# Nanobody mutations against a DUF6673 domain-containing protein

The target was a DUF6673 domain-containing protein from Eubacteriales.

Target sequence: MSMLKICGQELELDLFDADTMEIYEKSLNKVVERSKESAKHTELSNAEGIRETCGIMKDFFDEVFGDGTAEKLFKGKNNLAICMDAFGIVSSEAGKMKGQVNAITNKYNLNRAQRRQEGKKNKHGKNGAVVTPTGNASGRDNS

Starting nanobody, numbered sequentially like the target: EVQLVESGGGLVQAGGSLRLSCVASGIGADLDFVAWYRQPPGNERDWVATIFGDLIVYADSVKGRFTVSRDNAKNTLYLQMNSLEPEDTATYYCWDFIRNIWGQGTLVTVSS

Computed backbone of the complex, before any changes:
């Protein structure tokens, strides 16, 4: 579980929980679909485009963190910079957690695949000068 | 398998200019939903600018000095940085926030 500080509020996000991960993935897919549709609205004024984009972000927050969340964060305003920064904070932290979840899942599957491949082969290997990476701080080792 | 690669960083004196590039490659790559972030040495990552479809929004600290442009034929996003200050020293990243893909970053150093 991760605690996010966004617009003066603390929000909990735990993508190790299956129900939370499902809601997050579905809500992110809606952001993708609605953003692509919004991009087709080339005749909207800048103000209407900002409102449409902020609405997509607000719905995302209410779906993932519960009804009323967007109102607490954004106080009814449609400020694109604030909404996008809030979304960026969630997306960055969620990306880290999804990477951790995928690593755990792949570890179990990879171990099975490795046992099959090692059963087929026998010899080799010479030196394994392996450099072990040292993870230092969260959020700085992007790939 | 979309990849983003930043380039154009380097050493520049205060008051100078640099143009950074972010090249998108891979199947389905586009630059419609991309942000520039920067990480000053020893500090947290700071938002610089966001491209969301036809909208481009800048952080207050860079408004009037930094300009984003896009060349869709080259799948390249540019960050033109003018009137650089030592406080602009950072590793600059582009980020596809729909696909959650970060570039590797390009270092900009502004000397006084």

All structures and changes in binding were computed, and none was checked by experiment.

## W95L

W95L, in CDR3, was predicted to be harmful. Neither this candidate nor the starting nanobody had a reliable pose, so contacts could not explain the decline.

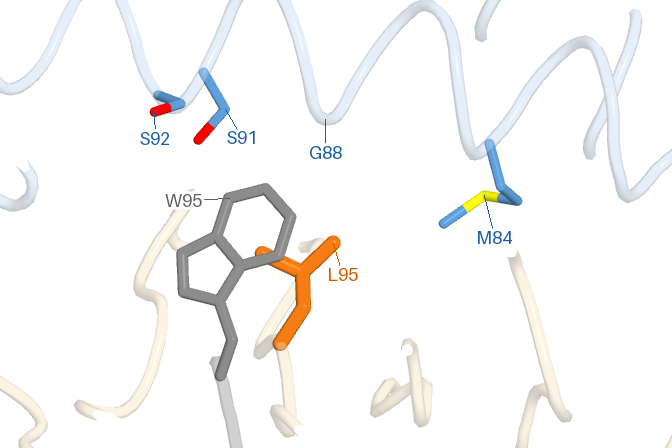
W95L near target M84, G88, S91 and S92, with the old side chain gray, the new one orange and target residues blue. These views use one predicted model apiece and draw its polar contacts as dashes; the text counts only contacts that most of the models share.

## G53L+F97M

With G53L+F97M, predicted affinity increased greatly, and this candidate became the current lead. A credible pose emerged, with L53 in CDR2 against target S35 and K36, and M97 in CDR3 against target F87. Added nonpolar surface and a more flexible side chain may both have helped, but their contributions were not separated.

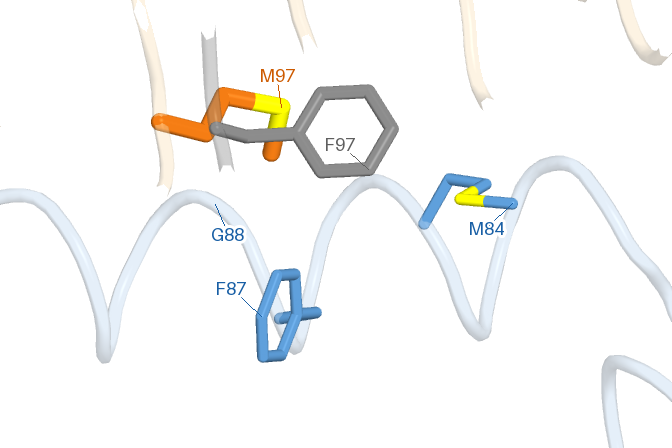
F97M beside target M84, F87 and G88.

## L55I+M97E

L55I+M97E was expected to be a much weaker binder. L55 in CDR2 had rested on target T53 and L80, and M97 on target F87, but the candidate could not be placed reliably. A charge against the phenylalanine ring was a plausible cause, although isoleucine's branching may also have mattered.

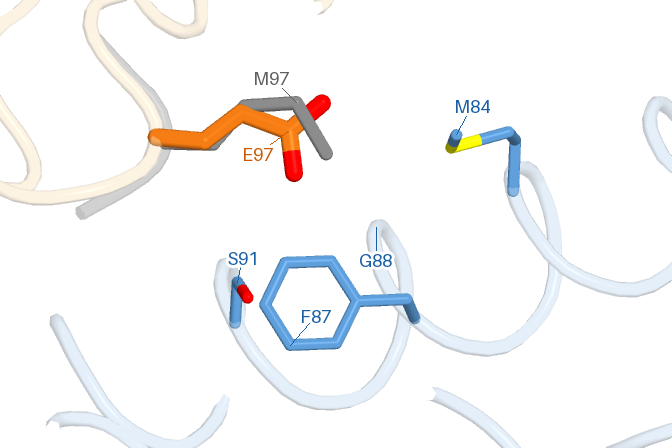
M97E laid onto the earlier pose, near target M84, F87, G88 and S91.

## F33S

F33S, in CDR1, was predicted to be very harmful. The ring had covered target V32 and S35, and without it no dependable pose remained. Serine was probably too small and polar for this patch.

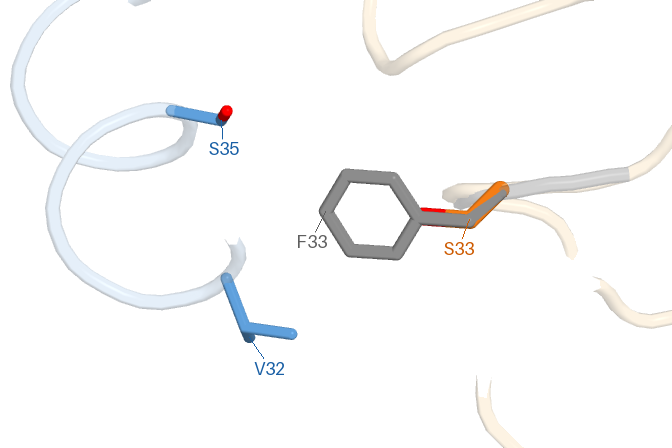
F33S laid onto the earlier pose, beside target V32 and S35.

## F33I+V57I

Predicted affinity decreased with F33I+V57I. The nanobody adopted a different pose, in which I33 touched target V32 but not S35, while position 57 in CDR2 exchanged target L80, A81 and M84 for M84 and G88. Both side chains remained hydrophobic, suggesting that shape mattered too.

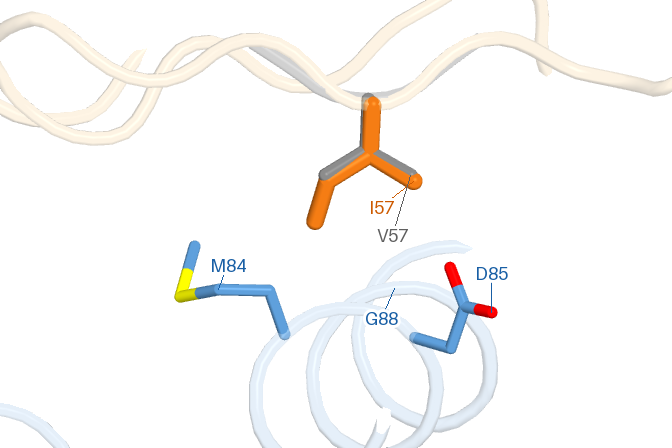
V57I near target M84, D85 and G88, with the old binder laid onto the new pose.

## L53N+L55T

L53N+L55T was predicted to be harmless but brought no gain, leaving the current lead in place. N53 lost target K36, yet stayed against S35 and hydrogen-bonded to its backbone. T55 kept target L80 but lost target T53. The new bond may have offset the reduced packing.

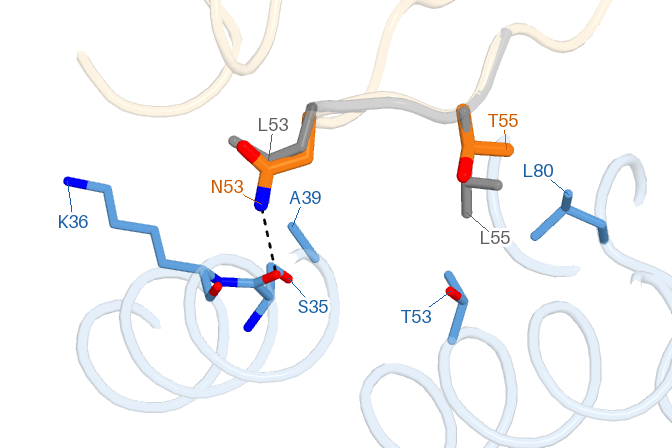
L53N+L55T among target S35, K36, A39, T53 and L80.

## L55W

L55W was expected to be a stronger binder and became the current lead. Leucine had touched target T53 and L80; tryptophan lay against I50, L80 and M84 and hydrogen-bonded to target T53. Its broad ring and NH group apparently suited a hydrophobic patch containing a hydroxyl. The gain came despite a shift in pose that separated binder F33 from target S35.

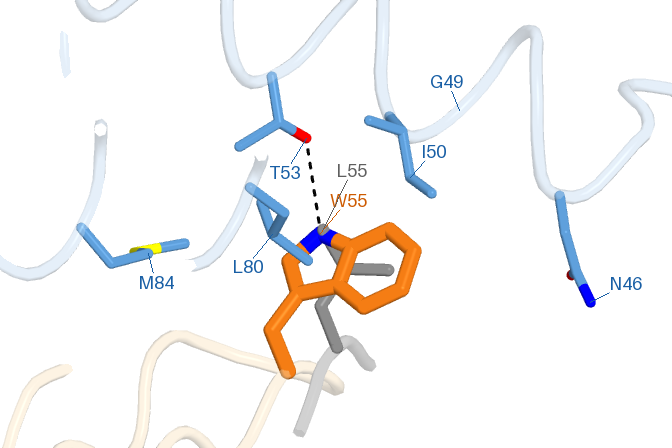
L55W among target I50, T53, L80 and M84.

## F33V+W95H

The pair F33V+W95H was predicted to be harmful. In a different pose, V33 only grazed target V32, where phenylalanine had packed. W95 had lain against target S91 and S92, whereas H95 scarcely reached target G95. Either smaller side chain could have loosened the fit.

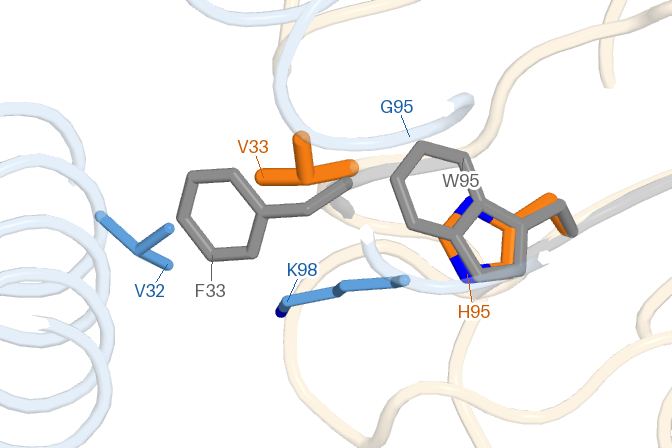
F33V+W95H near target V32, G95 and K98, with the old binder laid onto the new pose.

## F52L+I98V

Predicted affinity decreased sharply with F52L+I98V. F52 in CDR2 had spanned target V31, S35, M57, M84 and F87, of which leucine retained only M84 and F87. In CDR3, V98 kept target V32 but lost L28. The pose shifted, costing binder W55 its contact with target I50 and its hydrogen bond to target T53. New contacts from binder F33, Y37 and W47 apparently could not make up for the lost hydrophobic packing.

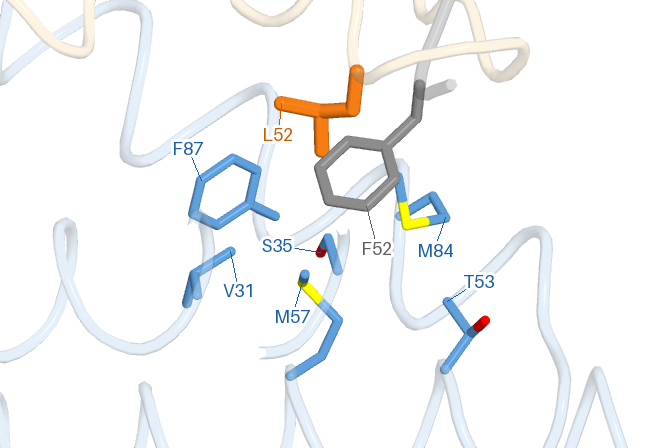
F52L among target V31, S35, T53, M57, M84 and F87.

## D54E

D54E, in CDR2, was predicted to be helpful and was carried into the current lead. Aspartate had made no lasting contact, whereas glutamate reached target A39. Since the charge was unchanged, the extra methylene probably supplied the necessary length.

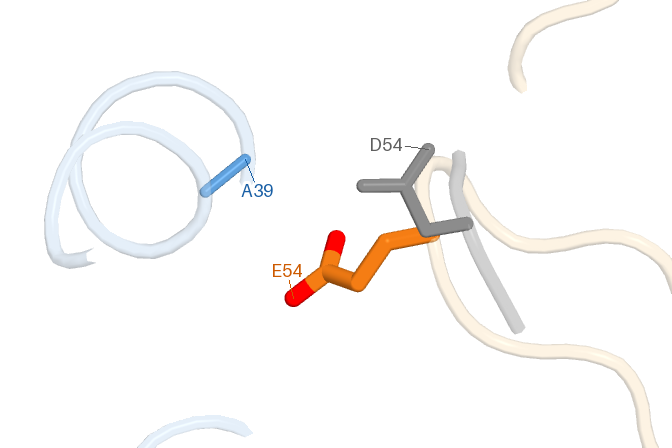
D54E beside target A39.

## F33D+L53Q

A much weaker binder was expected from F33D+L53Q. F33 had contacted target V32, and L53 target S35 and K36, but the candidate had no trustworthy pose. Aspartate beside a valine was the likelier cause, since an amide had been tolerated at binder position 53, although neither mutation was tested alone.

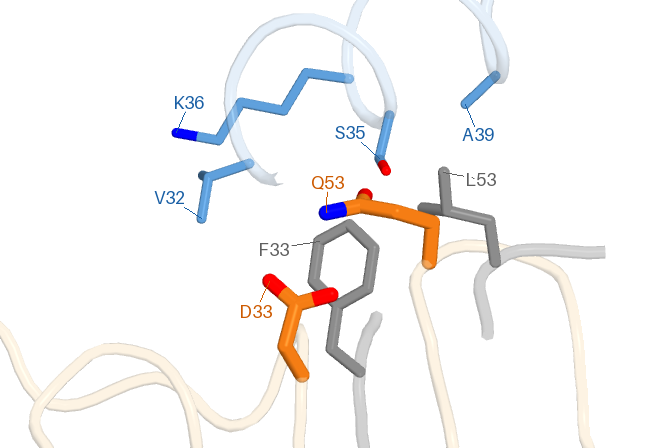
F33D+L53Q near target V32, S35, K36 and A39.

## I98L

I98L was predicted to be very harmful. Isoleucine had bridged target L28, V32 and F87; leucine kept the first two but lost F87 as the pose shifted. Because these side chains are isomers, the result suggested a site sensitive to the position of the branch.

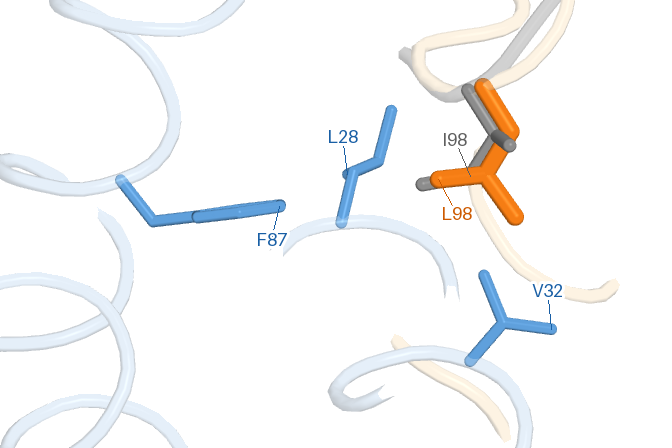
I98L among target L28, V32 and F87.

## V57I+M97I

For V57I+M97I, predicted affinity decreased steeply. I57 kept target M84 but lost L80 and A81, and I97 merely brushed target F87 and S91, where methionine had rested on F87. The accompanying shift separated binder E54 from target A39 and binder I98 from target F87. Isoleucine may have been too bulky at 57, too rigid at 97, or both.

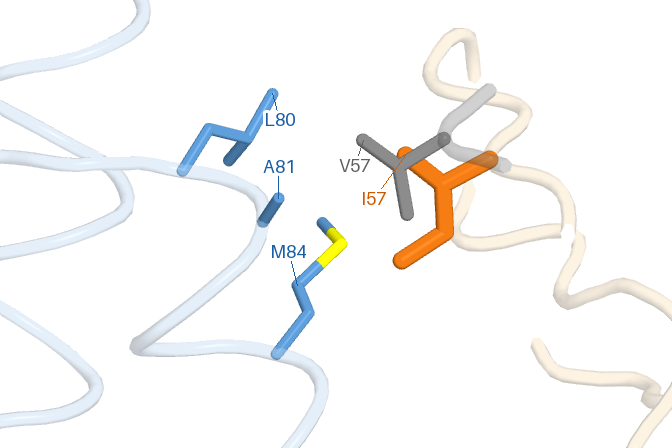
V57I beside target L80, A81 and M84.

## W55N+N100H

W55N+N100H was expected to bind far more weakly. N55 retained only target L80, giving up G49, I50 and the hydrogen bond to target T53. In CDR3, N100 had bonded to the backbone of target G95; H100 instead bonded to target Y24 and also touched S91, A94, G95 and K98. Binder F33, W95 and M97 gained contacts as well. Losing the tryptophan may have outweighed all this, though histidine's own effect remained unknown.

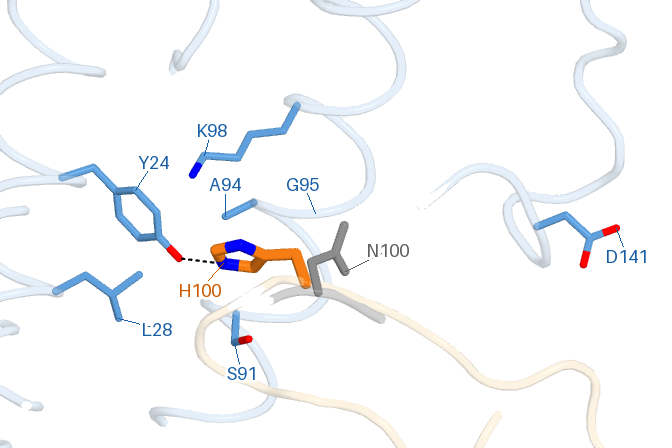
N100H near target Y24, S91, A94, G95 and K98.

## V57S

On its own, V57S was predicted to be very harmful. Valine had sat against target L80, A81 and M84, whereas serine hardly touched the latter two. The pose shifted, and binder F33, Y37 and F52 gained contacts while E54, I98 and N100 lost some. A small hydroxyl side chain probably filled this nonpolar site poorly.

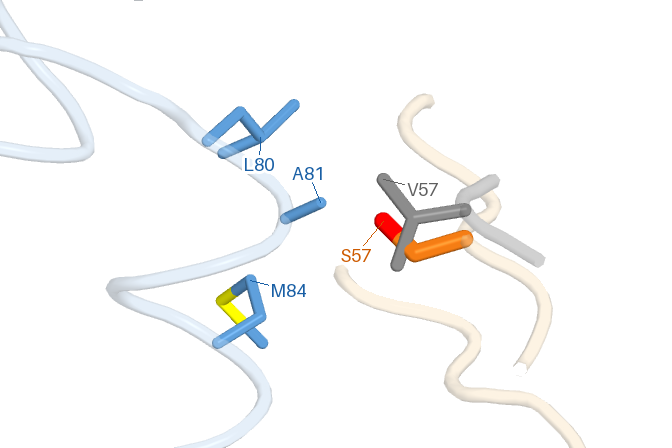
V57S beside target L80, A81 and M84.

## F52A+E54Y

A large decrease in predicted affinity followed F52A+E54Y. Of the broad patch under F52, alanine reached only target M84, and the pose shifted. Y54 kept target A39 and added a hydrogen bond to target S38, but the gap left by phenylalanine plausibly dominated.

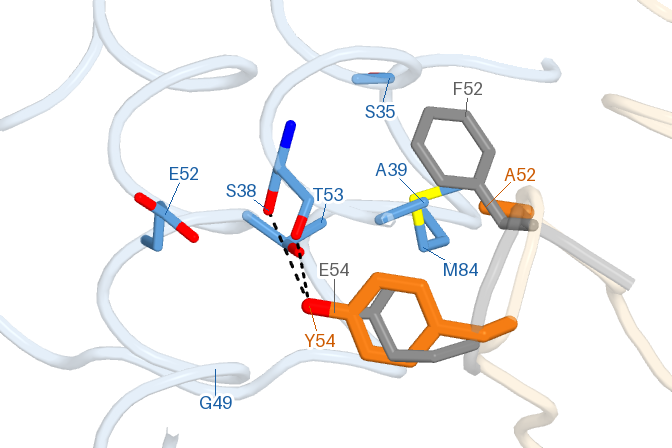
F52A+E54Y near target S35, S38, A39, T53 and M84.

## W95L+R99K

Predicted affinity increased with W95L+R99K, which became the current lead. L95 kept target S92 but released S91, while neither arginine nor lysine at CDR3 position 99 made steady contact. As the pose shifted, the backbone of binder M97 bonded to target S91, F33 regained target S35, and F52 reached target T53. N100 lost its bond to target G95.

The smaller leucine may have let CDR3 resettle. However, W95L alone had been predicted to harm the starting nanobody, so any benefit presumably depended on the other mutations, and R99K could have contributed.

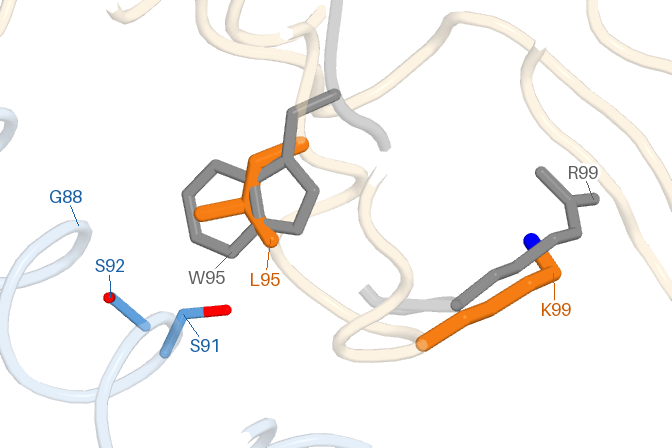
W95L+R99K near target G88, S91 and S92.

## The resulting design

The best design carried G53L+D54E+L55W+W95L+F97M+R99K. It had a confidently modelled interface and was expected to be a much stronger binder than the starting nanobody.

Final sequence: EVQLVESGGGLVQAGGSLRLSCVASGIGADLDFVAWYRQPPGNERDWVATIFLEWIVYADSVKGRFTVSRDNAKNTLYLQMNSLEPEDTATYYCLDMIKNIWGQGTLVTVSS

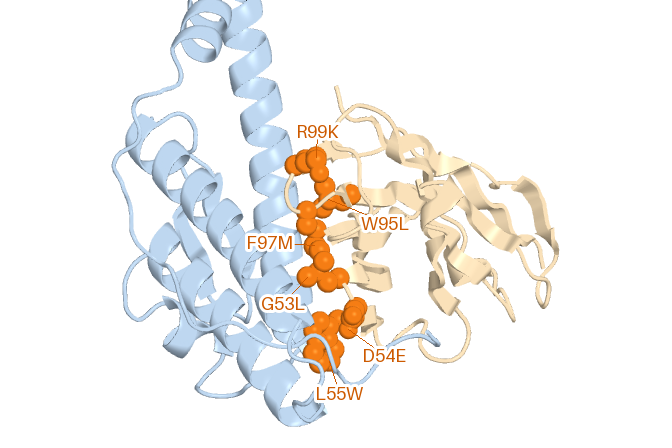
The final complex, with the target pale blue, the binder pale orange and side chains that differ from the start as orange spheres.

## What the predictions favored

The predictions favored closely fitted hydrophobic side chains on the target's helices. In CDR2, these were phenylalanine at 52 over target V31, M57, M84 and F87; tryptophan at 55 against target I50 and L80, hydrogen-bonded to target T53; and compact valine at 57 on target L80 and A81. Binder F33 covered target V32 and S35, isoleucine at 98 bridged target V32 and F87, and flexible methionine at 97 lay on target F87 and S91.

Framework W47 and W102, never varied, added packing, and binder N100 finally bonded to target Y24, S91 and K98. Binder position 53 accepted leucine or asparagine. Glutamate was preferred to aspartate at 54, although its contact with target A39 was not evident in the final model.

The predictions argued against shrinking the aromatics at binder positions 33, 52 and 55, placing polar or charged groups at 33, 57 or 97, and treating leucine, isoleucine and valine as interchangeable. Only F33S, V57S and I98L isolated such penalties; the rest were inferred from paired mutations.